Researcher: The target is YqaH, a small protein from Bacillota, though this sequence may cover just one domain: MNTNHFLKADVPIAKRKIESAEELSIMLSEALRDGDYEEAISLAGSIKVLTEDISRLANKGRLYETALKMQQQGINLTVVSRCIG

The starting binder is a nanobody, numbered sequentially rather than by an antibody scheme: QVQLVESVGGLVQPGDSLRLSCAASGPTADKYYIAWFRQVPGKEREFVSHISNSGRTQYADSVEGRFTISRDSAKRTVYLQMNTLAPEDTAAYYCAAISIDSYFSRYPDEYDSWGQGTLVTVSS

Here is the predicted structure of the unmutated complex.
Amino acid sequence: MNTNHFLKADVPIAKRKIESAEELSIMLSEALRDGDYEEAISLAGSIKVLTEDISRLANKGRLYETALKMQQQGINLTVVSRCIG
Amino acid sequence: QVQLVESVGGLVQPGDSLRLSCAASGPTADKYYIAWFRQVPGKEREFVSHISNSGRTQYADSVEGRFTISRDSAKRTVYLQMNTLAPEDTAAYYCAAISIDSYFSRYPDEYDSWGQGTLVTVSS
């Protein structure tokens, strides 16, 4: 599992969410194969929420890494800080 | 709100079998997924098994092939059949409930309600 794009503090929760999404994906495949479409819909919804959360954590880490590179190049981080929130 | 009551555990020998039950009660008991967890003293609770509303089962690698989870929806009870017990299965066993509007999780801090736990001891 590649975790280099998360903040160090976010790595444990990001790993948890990725692992949960992987497990639910297996369950979704089984549900579809067996014709359990209402369960499949519920699983797909849960996977969507998890993957959206993972994407937010990844974007946060990538933005921070970009800001660090800008600081090392002498670029003012005040604007980046306001955009991160 | 859901209340969970586990059956009495026991002291058994290696190779023995034991069956645990988790009875769910309360006005919303049917709106929860039920999972089994276990805890060795000094360690974190670890996932054992889960059964979905359609009867799909998931197991921790350490128990797959030896443990079987099942459900009796009429009795609002989930069972854990534990076969070929070994000393490493010694733990407090807990059933736990998470809302069906959430998702299956192997992580105990995501569960809303817990039984009081029951001790299973497999002699070494």

What is the site like?

Modeller: It is an almost entirely helical surface, running from R16 to D53 of the target and mixing charged and hydrophobic side chains. Every structure and binding effect here is a model prediction, not an experimental finding. Each candidate is compared with the template, the best design so far.

Researcher: What happens with the binder substitutions R56M in CDR2 and F104L and D109L in CDR3?

Modeller: Predicted affinity decreases, so the starting design remains the template. Two charged side chains become hydrophobic and an aromatic ring is lost. Neither design has a reliable placement on the target, so contacts cannot explain the difference.

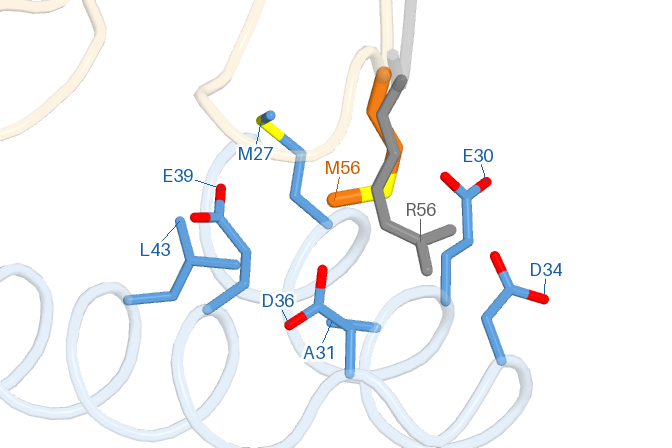
Binder substitution R56M near target M27, E30, D34 and E39, with the old side chain gray, the new one orange and target residues blue. Here and below, any dashes link polar atoms that lie close in one sampled model; the text counts only contacts that most of the models share.

Researcher: And N53H and Q58R in CDR2, again with F104L?

Modeller: This candidate is predicted to boost binding and becomes the template. A defined pose appears, in which binder R58 lies against target E23 and M27 and forms salt bridges with E23 and E30. Binder H53 makes no lasting contact, and L104 only grazes target L24 and M27. Arginine suits a methionine flanked by acids, having a hydrocarbon stem and a positive tip. It is the likeliest contributor, though the three changes are not separated.

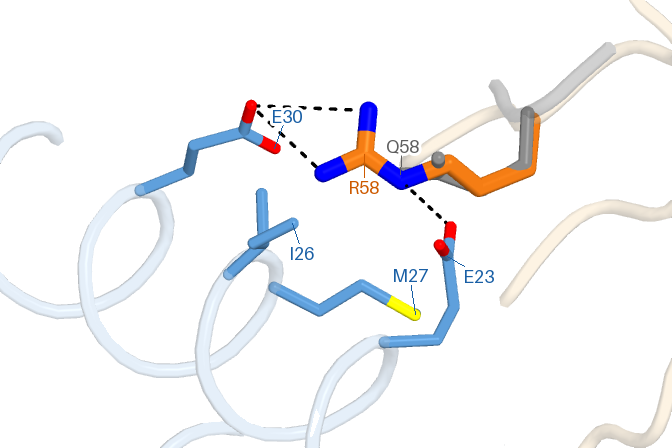
Binder Q58R with target E23, I26, M27 and E30.

Researcher: What about S54G in CDR2 with Y107R in CDR3?

Modeller: Predicted affinity decreases sharply, and the pose becomes uncertain. In the template, binder S54 hydrogen-bonds to target E39, while Y107 rests against target R16 and hydrogen-bonds to E19. Glycine has no hydroxyl to offer, and arginine at 107 may be repelled by R16.

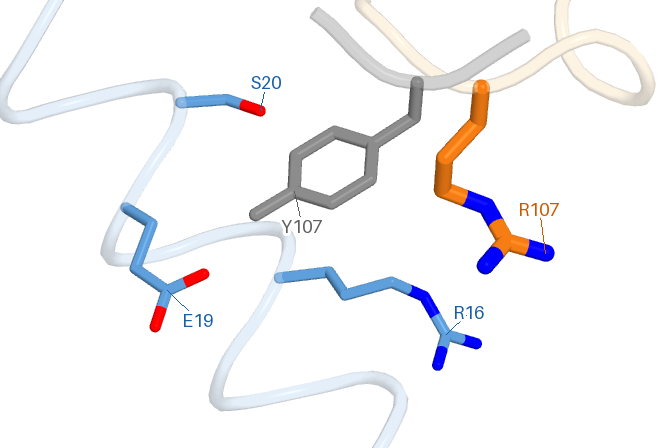
Binder Y107R with target R16, E19 and S20.

Researcher: How does R56P with D109L fare?

Modeller: The pair is predicted to diminish binding greatly, leaving no dependable pose. Binder R56 lies along target M27, E30, A31 and E39 and forms salt bridges with E30, D34, D36 and E39. Binder D109 pairs with target R16. Both substitutions remove a complementary charge, and proline may also strain CDR2.

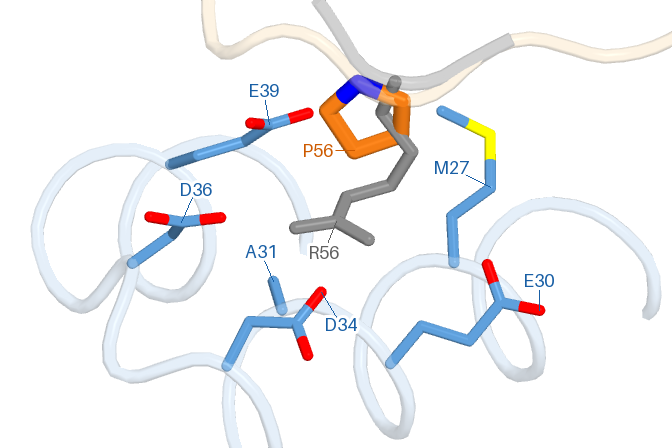
Binder R56P laid onto the template's pose, with target M27, E30, A31, D34, D36 and E39.

Researcher: Suppose CDR3 takes Y107L and D109N.

Modeller: There is a large decrease in predicted affinity, and the placement is no longer trustworthy. Both template residues engage target R16. Leucine lacks the flat ring that can lie against arginine and the hydroxyl that reaches target E19. Asparagine keeps aspartate's shape without its charge. Weakening both holds on R16 may be the cause.

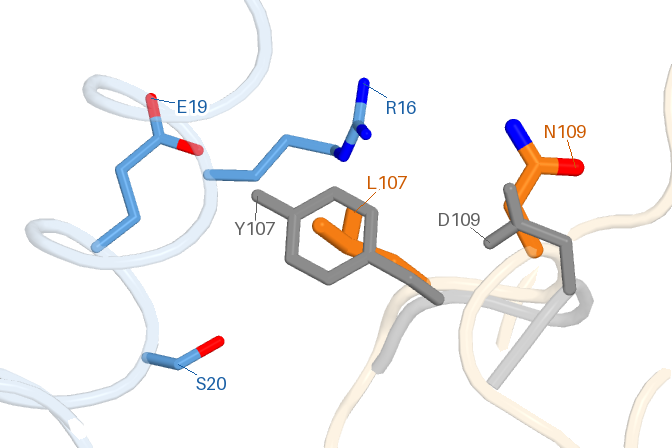
Binder Y107L and D109N with target R16, E19 and S20.

Researcher: What do R56E and, in CDR3, Y103D do?

Modeller: They are predicted to diminish binding severely, and the model cannot settle on a pose. Glutamate at binder 56 would face the target acids that arginine pairs with, probably repelling them. Binder Y103 sits against target S20, L24 and L50, a largely hydrophobic patch that a short, charged aspartate should cover poorly.

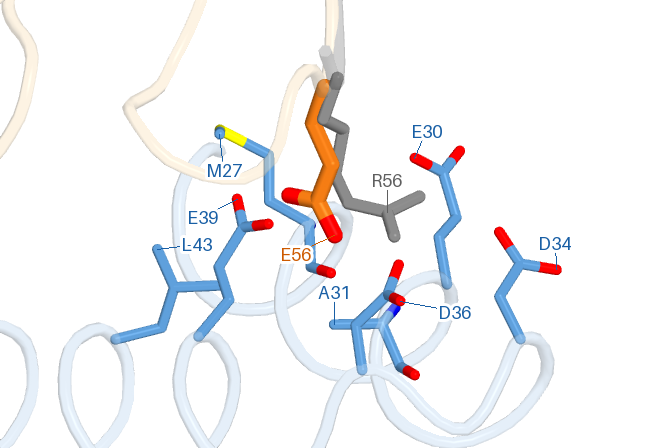
Binder R56E laid onto the template's pose, with target M27, E30, D34, D36 and E39.

Researcher: And H50T in CDR2, with S102T and D109I in CDR3?

Modeller: Predicted affinity decreases steeply, with no clear pose. In the template, binder H50 has no persistent target contact, and S102 makes a backbone hydrogen bond with target S46, which threonine could in principle keep. Isoleucine cannot replace the salt bridge from D109 to target R16. That is the most obvious loss, although the threonines might also disturb the loops.

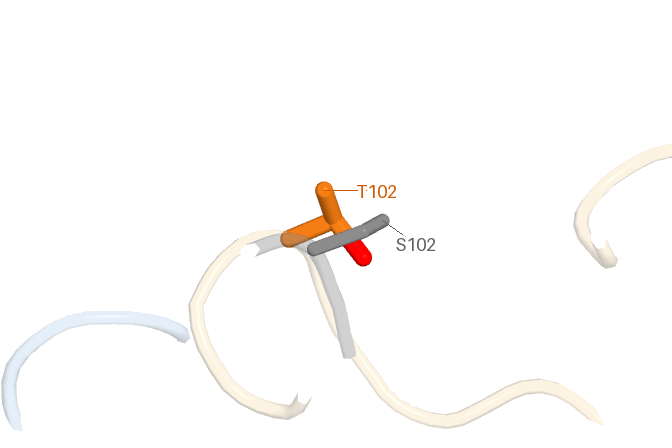
Close-up of binder S102T, with no target residue near enough to be drawn.

Researcher: What follows from R58K with Y107D?

Modeller: A much weaker complex: predicted affinity decreases markedly and the pose is unresolved. Lysine keeps the charge at binder 58 but lacks arginine's broad guanidinium group, which may help it span target E23 and E30. Aspartate at 107 could attract target R16, but it gives up the ring and brings a negative charge near E19. Lysine's own effect is unknown.

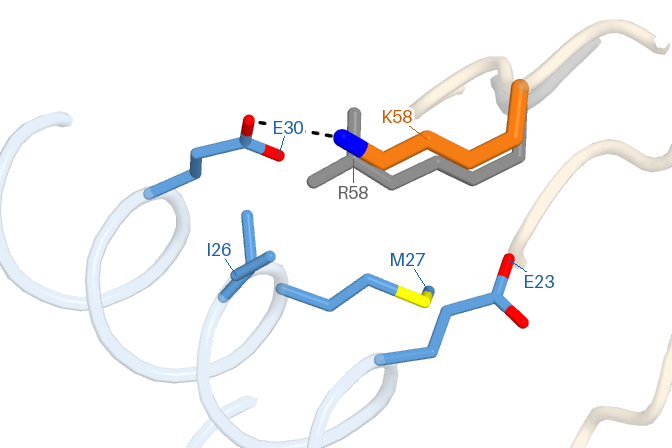
Binder R58K with target E23, I26, M27 and E30.

Researcher: How about S52T in CDR2 and E110D in CDR3?

Modeller: These are predicted to boost binding, and both enter the template. Binder T52 keeps serine's hydrogen bond to target E39 and now also nestles against it, plausibly through the added methyl group. The shorter D110 loses glutamate's salt bridge to target R16. Meanwhile, binder Y103 gains a hydrogen bond to target K17 and moves off L24. The improvement may come from a snugger CDR2, a shifted CDR3, or both.

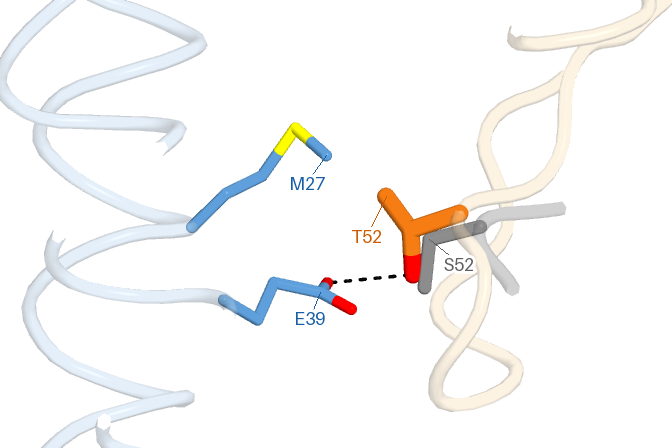
Binder S52T with target M27 and E39.

Researcher: What is the effect of H53N with I100D in CDR3?

Modeller: Predicted affinity decreases, so neither is kept. Binder H53 brushes target E39 and I100 brushes S46, whereas their replacements make no consistent contact. Binder D110 gains a salt bridge to target R16, yet the candidate still falls behind. These small contact changes do not explain the result well.

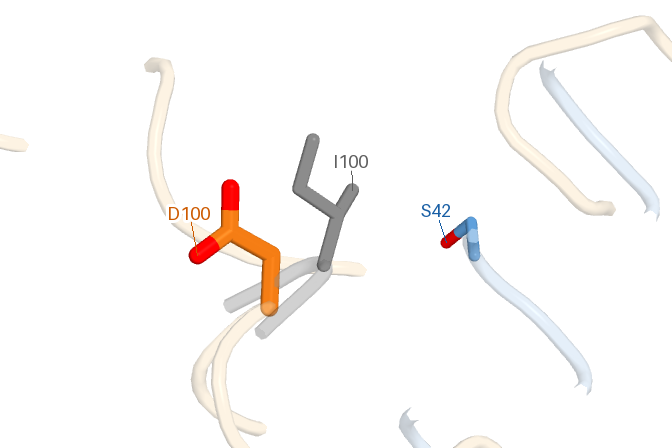
Binder I100D with target S42.

Researcher: And the neighbouring substitutions Y103S and L104T?

Modeller: Together they are predicted to diminish binding substantially, and confidence in the pose is lost. In this template, binder Y103 covers target S46, V49 and L50 while hydrogen-bonding to K17, and L104 lightly meets L24. Serine and threonine offer hydroxyls but little reach or hydrophobic surface, so they probably leave this patch uncovered.

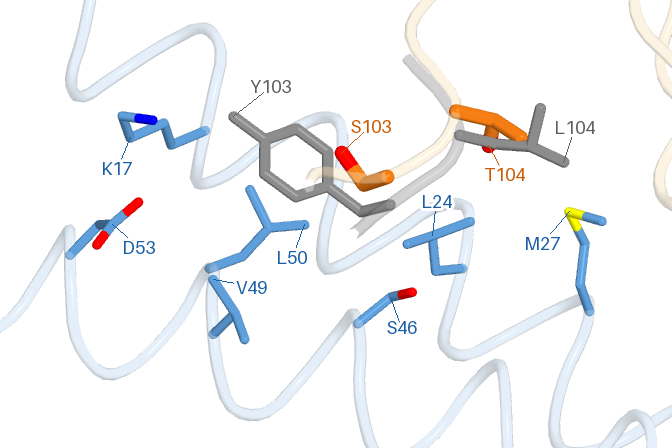
Binder Y103S and L104T with target K17, L24, M27, S46, V49 and L50.

Researcher: What if the binder has R58Y and Y107S?

Modeller: Predicted affinity decreases by a wide margin, and no firm pose emerges. Tyrosine at 58 might still lie against target M27, but it cannot form salt bridges with E23 and E30. Serine at 107 is likely too small to cover target R16 as the ring does.

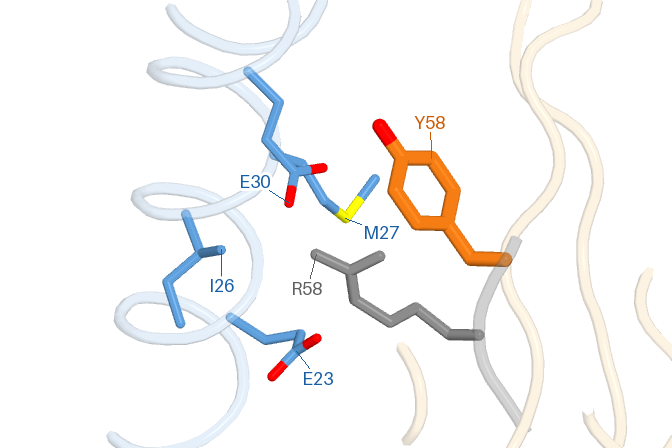
Binder R58Y with target E23, I26, M27 and E30.

Researcher: How does the combination S54A, Y103H and Y107R compare?

Modeller: It is predicted to diminish binding strongly, with the placement again in doubt. Alanine at binder 54 cannot keep the hydroxyl bond to target E39. Histidine at 103 is aromatic, but smaller and more polar than tyrosine, and may not reach both target K17 and the V49 and L50 patch. Arginine at 107 again puts like charges together at target R16.

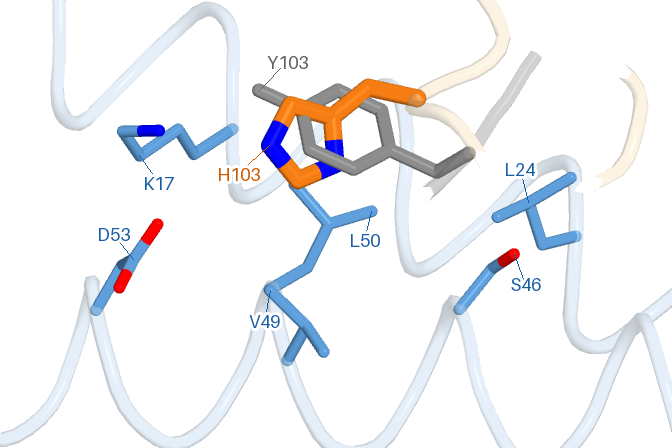
Binder Y103H with target K17, L24, S46, V49 and L50.

Researcher: What about H53V, with D101N and L104I in CDR3?

Modeller: Predicted affinity decreases greatly, although a pose survives. Binder V53 skims target E39 just as histidine does, and I104 skims L24 just as leucine does. N101 loses aspartate's faint contact with target V49. That hardly accounts for so large a drop. The lost charge or the two β-branched side chains might alter loop shape.

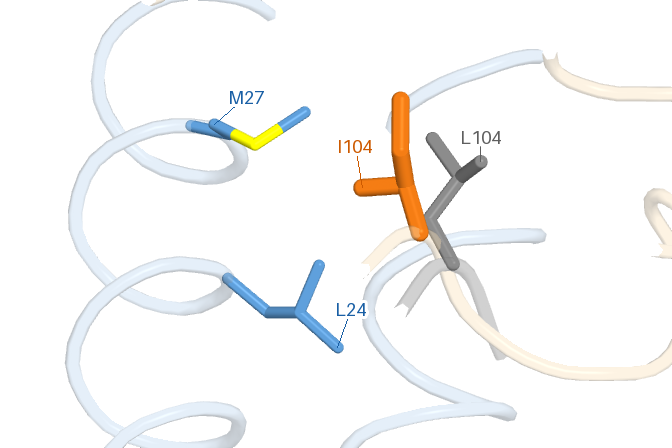
Binder L104I with target L24 and M27.

Researcher: And Y103M with Y107D?

Modeller: This candidate is predicted to diminish binding heavily and has no convincing pose. Methionine at binder 103 is hydrophobic enough for target V49 and L50, but lacks the ring and the hydroxyl that reaches K17. Aspartate again removes the ring beside target R16. Every candidate replacing either tyrosine fares badly, suggesting that both matter, though none changes one alone.

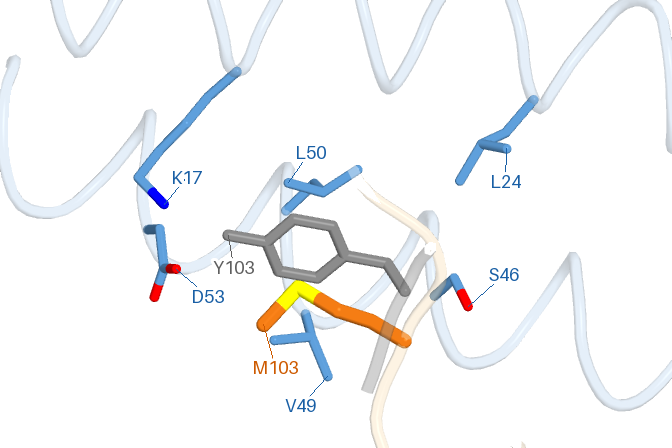
Binder Y103M with target K17, L24, S46, V49 and L50.

Researcher: What do Y33F in CDR1 and S102R in CDR3 give?

Modeller: Predicted affinity increases greatly, making this the template. Binder F33 gives up tyrosine's hydrogen bond to target S42 and retains only a glancing contact. R102 keeps the backbone hydrogen bond with target S46 and shows no new partner. The contacts therefore do not explain the gain. Extra positive charge may suit this acidic surface, but neither substitution can be credited separately.

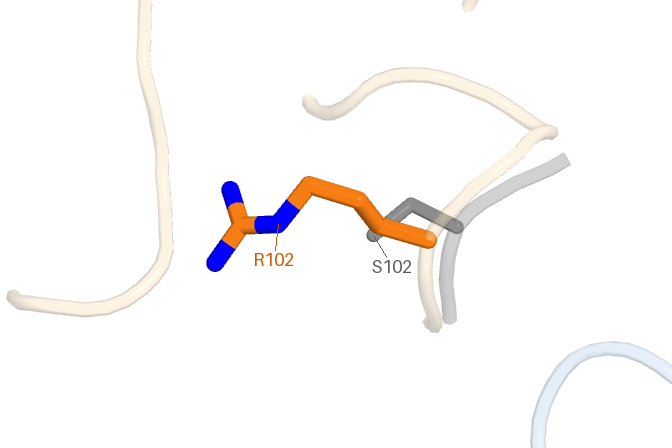
Close-up of binder S102R, with no target residue close enough to be shown.

Researcher: Which design is best overall?

Modeller: That one, carrying Y33F, S52T, N53H, Q58R, S102R, L104 in place of phenylalanine, and E110D. Its modelled interface is confident, and its predicted affinity is far above that of the start. Its sequence is: QVQLVESVGGLVQPGDSLRLSCAASGPTADKYFIAWFRQVPGKEREFVSHITHSGRTRYADSVEGRFTISRDSAKRTVYLQMNTLAPEDTAAYYCAAISIDRYLSRYPDDYDSWGQGTLVTVSS

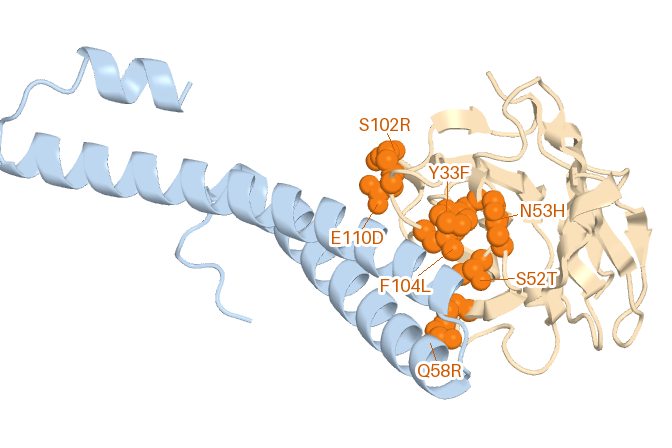
The whole final complex, with the target pale blue, the binder pale orange and side chains that differ from the start as orange spheres.

Researcher: So what does this target want from a binder?

Modeller: The predictions favor arginines along its acidic face: binder R56 at target E30, D34, D36 and E39, R58 at E23 and E30, and R106 at E23. Binder R56, R58 and H50 also cover target M27, while the small hydroxyl side chains of T52 and S54 hydrogen-bond to E39.

In CDR3, they favor tyrosine at 103, spanning target K17, S46, V49 and L50, and at 107, meeting R16 and E19. Position 102 holds target S46 through a backbone hydrogen bond, with arginine in the best design. Aspartate at 109 also looks worth keeping, although its salt bridge to R16 is not among the final contacts.

The predictions argue against removing or reversing the charges at 56 and 58, replacing either tyrosine, placing a positive charge beside target R16, and assuming that lightly contacting loop residues are free to change. Since the substitutions all come in groups, these preferences remain inferences.